Side-chain changes in a nanobody against PilT

The target is the pilus retraction motor protein PilT, from Pseudomonadota.

Target sequence: MRLLLDTHVLLWWLGDSPRLGPKARACFQRNDDELYASIVSLWEVAIKSRTGKIDATASLVAAHLADSAIPILPVELGHLNLLEQLPLIHRDPFDRMLVAQSLALSATIMTDDAMIGAYGVPTIAARE

Starting nanobody: EVQLLESGGGLVQPGGSLRLSCAASGFRVRDYGMSWVRQAPGKGPEWVSGISLLYGYTYYAASVKGRFTISRDNSKNTLYLQMNSLRAEDTAVYYCARVRRRYGGNLYVPRGQGTLVTVSS

Structure prediction before any mutation:
């Protein structure tokens, strides 16, 4: 199964947060799951780091993803084409790009955000 | 260059206390999950305690829970292990290590020579 991590899940896993539930943690331990991060999550980290909302930088997160062998998906033109076709359910550009990338990759998004699920893409809850 | 320098070990009687230090250079301790690992004579390595990246959650092996406390001082770039109520089975060389997360679990990467703790009457 291909899993695309939302920004909160990524940070919860890197920081070993108990908010990441046992079923979600098991996905990180199985060899038959392909885990992916998105460059837009690193973008969100950079914004929140500048405002003091998180105590990490995009470079630090990227270094840990490399150590964990989790690839970072770039934004590609095909992702933008899919983004333009998404219904206008909400205004979060990070979430909308994550949805577009999940469609392009045929991936499931690990997230607790109900707005991501409203797009009709497969999701797995992070807190379970 | 990444370096970890453990100190604070020694000879102590059962029930005594010691505080181990791990001075780090080449990286910030706040930027990595950190742990203590010990190796008793003739035994394999045993994980003792950990402190997480970002949120600083602390974890303990069942054998030390309630007796040992892991902490870090980011201003001194140093990791600590406060060991109370020491027992003979705590005798080991203690190493600090960075936690490296991979698919399927954690790797612990010791870099220093360790510090010997001997608990004996």
């Amino acid at each position: 199964m291909r899993l695309l991590l939302d920004t909160h899940v990524l940070l919860w896993w890197l920081g070993d947060s108990p908010r990441l539930g046992p079923k979600a943690r098991a996905c990180f331990q199985r060899n038959d799951d392909e885990l992916y991060a998105s460059i837009v999550s690193l973008w969100e980290v950079a914004i929140k780091s500048r405002t003091g909302k998180i105590d990490a930088t995009a470079s630090l997160v990227a270094a840990h993803l490399a150590d964990s062998a989790i690839p970072i998906l770039p934004v590609e033109l095909g992702h933008l084409n899919l983004l333009e076709q998404l219904p206008l359910i909400h205004r979060d550009p990070f979430d909308r790009m994550l949805v577009a990338q999940s469609l392009a990759l045929s991936a499931t998004i690990m997230t607790d955000d109900a707005m991501i699920g409203a797009y009709g893409v497969p999701t797995i809850a992070a807190r379970e | 260059e990444v370096q970890l320098l453990e100190s604070g070990g020694g000879l102590v009687q059962p029930g005594g206390s010691l505080r181990l230090s791990c001075a780090a250079s080449g990286f910030r301790v706040r930027d990595y999950g950190m742990s203590w690992v010990r190796q008793a004579p003739g035994k394999g390595p045993e994980w003792v305690s950990g402190i997480s990246l970002l949120y600083g959650y602390t974890y303990y092996a069942a054998s030390v829970k309630g007796r040992f406390t892991i902490s870090r001082d980011n201003s001194k770039n140093t990791l600590y292990l406060q060991m109370n109520s020491l027992r003979a089975e705590d005798t080991a060389v203690y190493y600090c290590a960075r936690v490296r997360r991979r698919y399927g679990g954690n790797l612990y990467v010791p870099r220093g020579q360790g510090t010997l703790v001997t608990v004996s009457s």

All structures and outcomes here were computed by a prediction model, not measured, and real binding may differ.

Round 1 combined L53I in the nanobody's CDR2 loop with R101N in CDR3, and ranked worse than the start. Leu53 had rested against the target's Leu14 and His64, while Arg101 had formed a salt bridge with its Asp16 and hydrogen bonds with its Trp13 and Ser68. Asparagine cannot supply that charge, but the variant had no reliable modelled position, and neither mutation could be blamed alone.

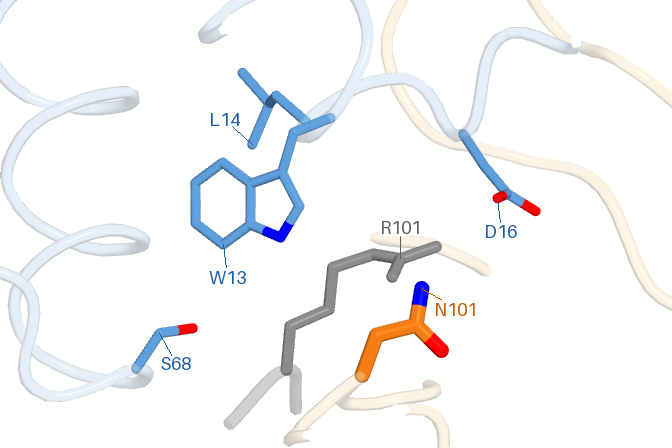
R101N, with the old side chain in gray, the new one in orange, and target residues Trp13, Leu14, Asp16 and Ser68 in blue. Dashes in these pictures mark polar contacts in a single prediction; the description keeps to bonds found in a majority of the models.

In round 2, Y57T with R102H was predicted to be deleterious. Tyr57 had lain along the target's loop from Asp16 to Pro18, and Arg102 had hydrogen-bonded to the backbone of target Asp67. The shorter replacements may have fallen out of reach, though the complex was too uncertain to tell.

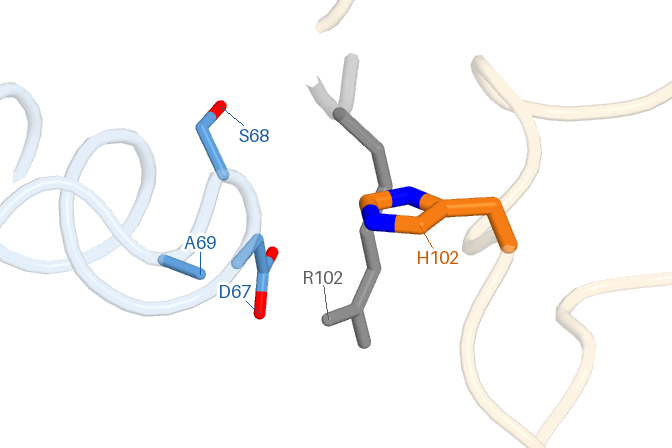
R102H, overlaid on the earlier design's pose, near target Asp67, Ser68 and Ala69.

Round 3 tried R102K and Y103F, which came out behind in the prediction. Tyr103 had touched target Leu35 and hydrogen-bonded to its backbone. Phenylalanine lacks tyrosine's hydroxyl, and lysine lacks arginine's branched tip, so lost hydrogen bonds were a plausible cause. The model gave no dependable structure to confirm it.

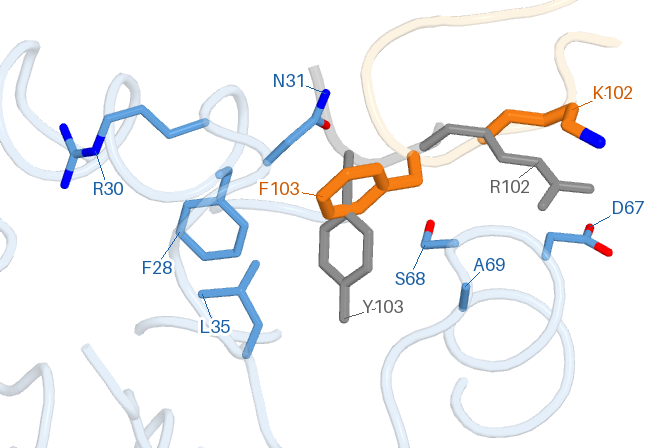
Y103F and R102K among target Phe28, Arg30, Leu35, Asp67 and Ser68.

D31G and L107K, in round 4, were together expected to hurt. Asp31 in CDR1 had leaned on target Leu60, whereas Leu107 in CDR3 had made no lasting contact. The variant could not be placed with confidence, leaving the cause open.

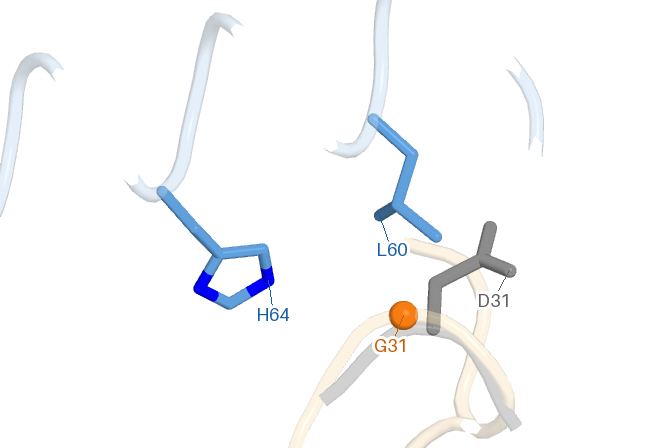
D31G beside target Leu60 and His64.

Round 5 paired S52R with R102Y and left the nanobody less likely to bind, by the model. The small Ser52 had hydrogen-bonded to the backbone of target Gly15, where arginine may have been too bulky. Arg102's bond to target Asp67 was also at stake, and no clear arrangement emerged.

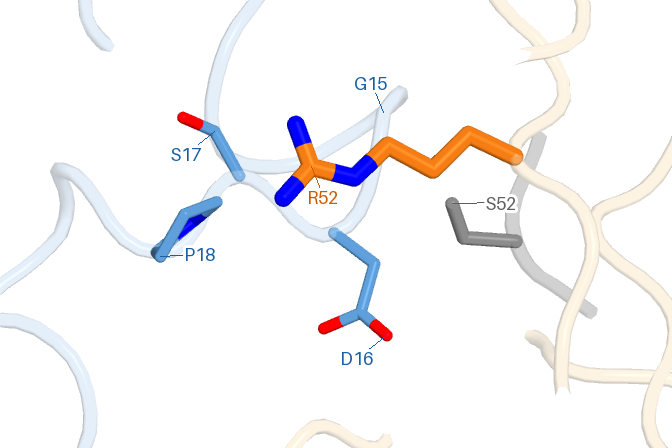
S52R beside the target loop from Gly15 to Pro18.

Round 6 made L53H alone, and it ranked worse. The new contacts were unresolved, but a polar ring probably suited the space against target Leu14 and His64 less well than hydrophobic leucine. The starting sequence was still the working design.

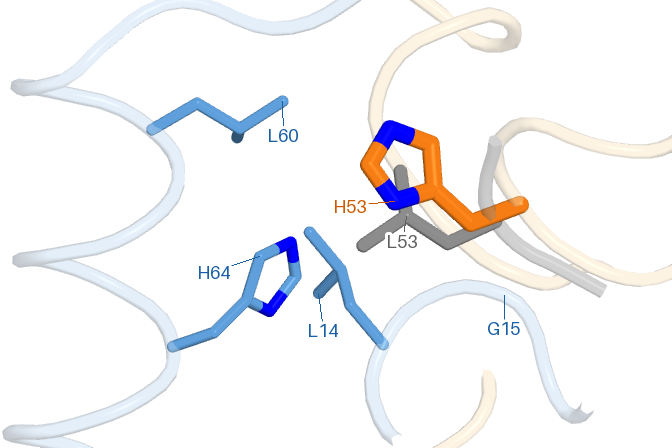
L53H with target Leu14, Gly15, Leu60 and His64.

In round 7, R101Y ranked better and became the working design. Tyrosine gave up the salt bridge to target Asp16, kept contact with Trp13 and settled against Leu14 and His64, a surface suited to an aromatic ring. Elsewhere, the nanobody's Leu54 reached target Ala56 and its Arg102 engaged target Phe28, while its Arg30 lost a salt bridge to target Asp55. The added packing may have outweighed the lost charge pairs.

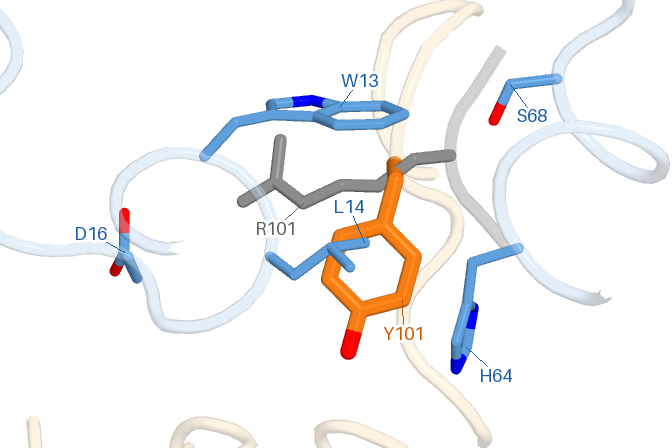
R101Y with target Trp13, Leu14, Asp16, His64 and Ser68.

Round 8 added L54F and Y103R, a pair that was predicted to be beneficial and was carried forward. Like the leucine before it, Phe54 touched target Leu11 and Ala56, but it met Leu14 in place of Gly15, a more hydrophobic partner. Tyr103 had by then only grazed the target. Arg103 lay against target Leu35 and hydrogen-bonded to the target's backbone at Cys27, Phe28, Arg30 and Asp33, a role that fits arginine's ability to donate to several carbonyls at once.

The nanobody's own Arg30 also regained its salt bridge, while its Arg102 let go of target Phe28 and Leu35. Either mutation, or both, could have produced the gain.

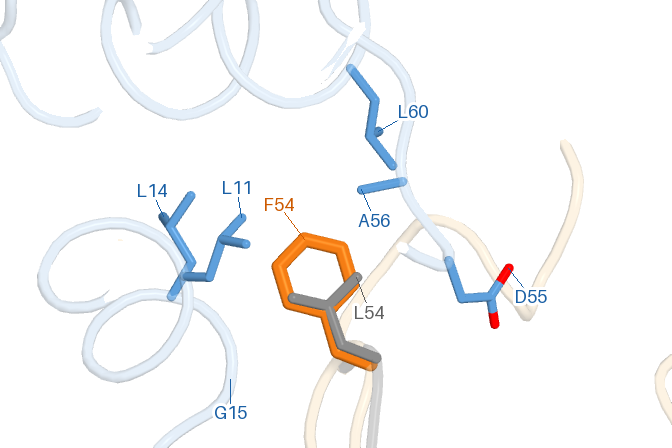
L54F with target Leu11, Leu14, Gly15 and Ala56.

With Y55V, round 9 came out far behind in the prediction. Tyr55 in CDR2 had spread across target Leu11, Trp12, Gly15 and Ser17, and valine held no stable contact at all. A short, branched side chain apparently could not span the surface that the ring had covered.

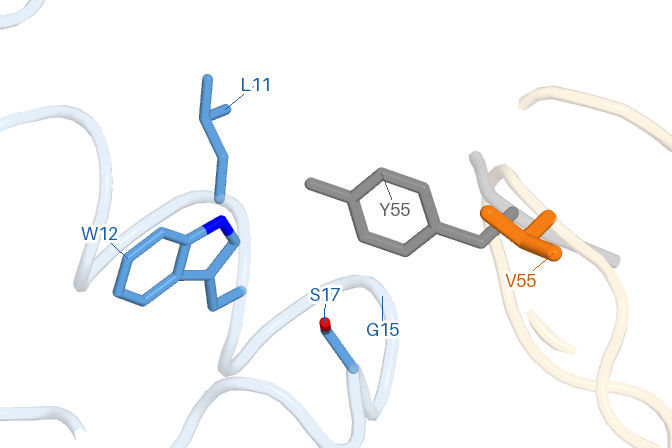
Y55V with target Leu11, Trp12, Gly15 and Ser17.

Round 10 brought together R30N and Y55M, which were expected to hurt greatly. One removed the CDR1 charge that paired with target Asp55, and the other exchanged the Tyr55 ring for a flexible chain. Both losses may have mattered, but the model settled on no trustworthy complex.

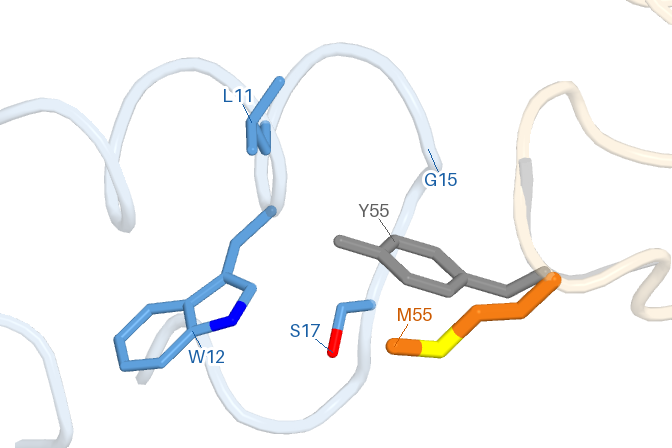
Y55M, overlaid on the earlier design's pose, with target Leu11, Trp12, Gly15 and Ser17.

L53I returned by itself in round 11 and ranked worse. Isoleucine kept the contact with target His64 but lost the one with Leu14. Since leucine and isoleucine are equal in size and both hydrophobic, shape was the likely issue: isoleucine branches closer to the backbone.

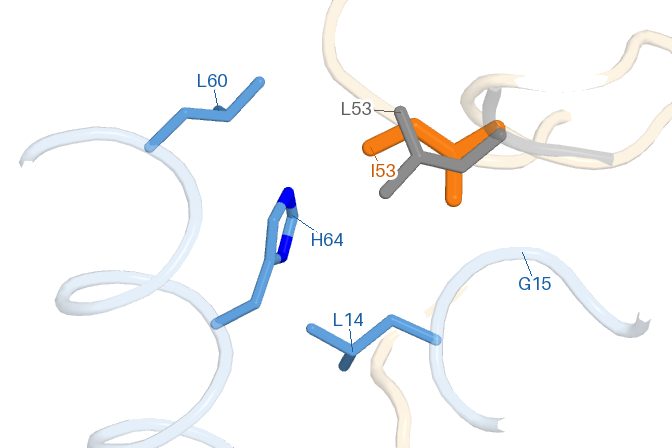
L53I with target Leu14, Gly15, Leu60 and His64.

Round 12 tested L53S, which was predicted to be strongly deleterious. No reliable contacts could be read. Serine is both small and polar, so it presumably offered little to replace leucine against target Leu14 and His64.

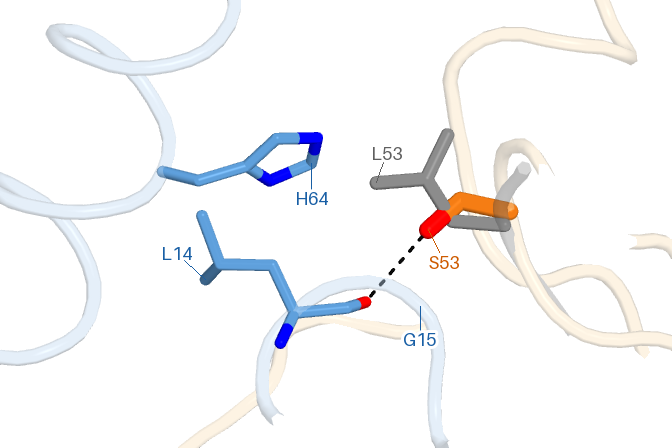
L53S with target Leu14, Gly15 and His64.

In round 13, Y55N with R102M made the nanobody far less likely to bind, by the model, and left its placement uncertain. Arg102 had only brushed the target in the working design, whereas Tyr55 had packed broadly. Together with round 9, this suggested the missing ring as a cause, without excluding a cost from methionine.

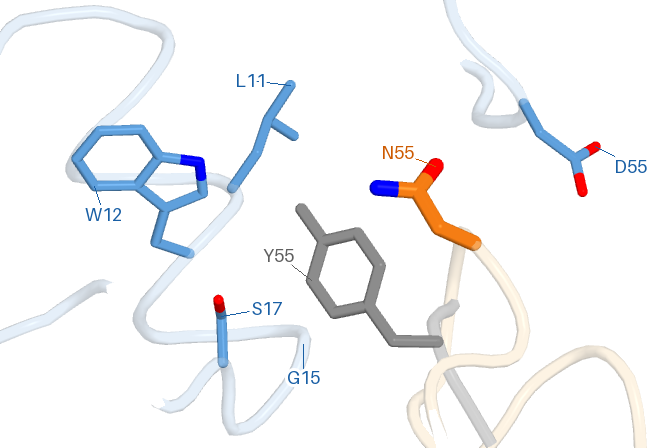
Y55N with target Leu11, Trp12, Gly15 and Ser17.

Round 14 took D31G alone, and it was predicted to be neutral. Glycine lost the contact with target Leu60 but kept the main-chain hydrogen bond to target His64, which needs no side chain at position 31. The neighbouring Arg30 also gained packing against target Asp55. The aspartate side chain therefore seemed dispensable here, though the working design retained it.

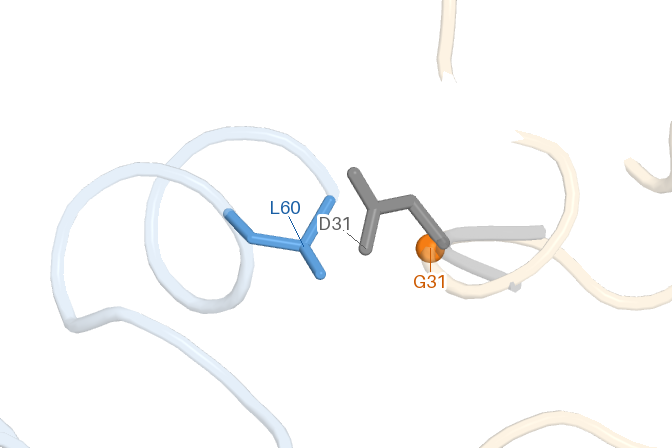
D31G beside target Leu60.

Round 15 applied Y101R, reversing the mutation of round 7, and came out ahead in the prediction, so it was kept. Arginine gave up tyrosine's packing on target Leu14 and His64, but recovered the Asp16 salt bridge along with packing and a hydrogen bond at Trp13. It ranked better despite sitting near the like charge of target Arg25, and the nanobody's Arg103 gained packing on target Phe28. Phe54 and Arg103 had arrived since round 7, so the preference at position 101 appeared to depend on the rest of the interface.

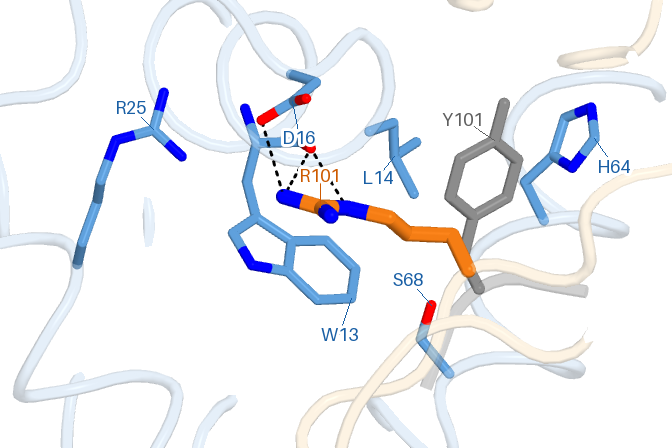
Y101R with target Trp13, Leu14, Asp16, Arg25 and His64.

In round 16, R100I and R101K were jointly expected to help, and both were adopted. Ile100 in CDR3 still touched target Asp67, though without arginine's salt bridge. Lys101 preserved the bonds to target Trp13, Asp16 and Ser68, added packing on Leu14, and no longer put a charge close to Arg25. In CDR2, Ser52 and Tyr59 gained packing on target Asp16, while Tyr59 lost a hydrogen bond to that side chain. Less repulsion and closer packing may explain the result, but the two mutations were not tested separately.

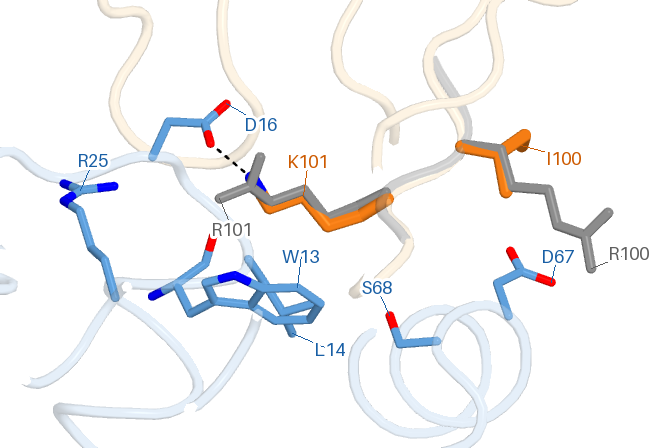
R101K and R100I with target Trp13, Leu14, Asp16, Arg25, Asp67 and Ser68.

The best design of the series carried L54F, R100I, R101K and Y103R. It ranked far better than the start, and its interface was predicted with confidence.

Final nanobody: EVQLLESGGGLVQPGGSLRLSCAASGFRVRDYGMSWVRQAPGKGPEWVSGISLFYGYTYYAASVKGRFTISRDNSKNTLYLQMNSLRAEDTAVYYCARVIKRRGGNLYVPRGQGTLVTVSS

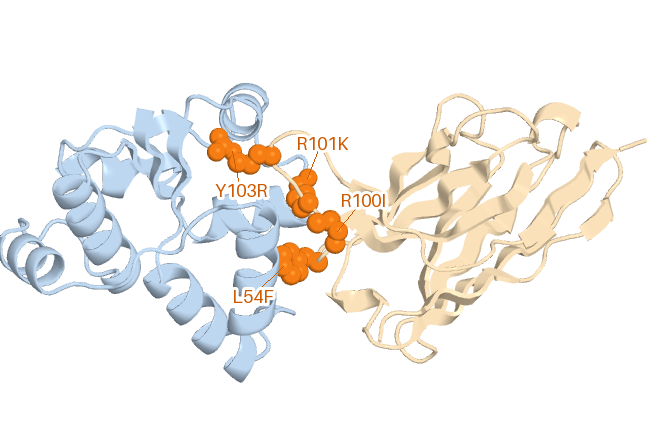
The whole final complex, with the target in pale blue, the nanobody in pale orange, and side chains that differ from the start as orange spheres.

Against this target, the predictions favored a hydrophobic and aromatic CDR2: leucine at 53 against target Leu14 and His64, phenylalanine at 54 against Leu11, Leu14 and Ala56, and tyrosine at 55 over Leu11, Trp12, Gly15 and Ser17. In CDR3 they favored a positive side chain at 101 facing target Asp16, once Phe54 and Arg103 were present, and arginine at 103 to bond with the target's backbone. Phe54 with Arg103, and Ile100 with Lys101, were supported only as pairs. Around this core, the nanobody's Ser52, Tyr57 and Tyr59 held the target loop from Gly15 to Pro18, its Arg30 paired with target Asp55, and position 31 tolerated glycine.

The predictions most clearly disfavored removing the ring at 55, or putting a polar or differently branched residue at 53. Changes at 30, 52, 57 and 102 also appeared only in variants that ranked worse, but always beside another mutation, so their individual costs remained unknown.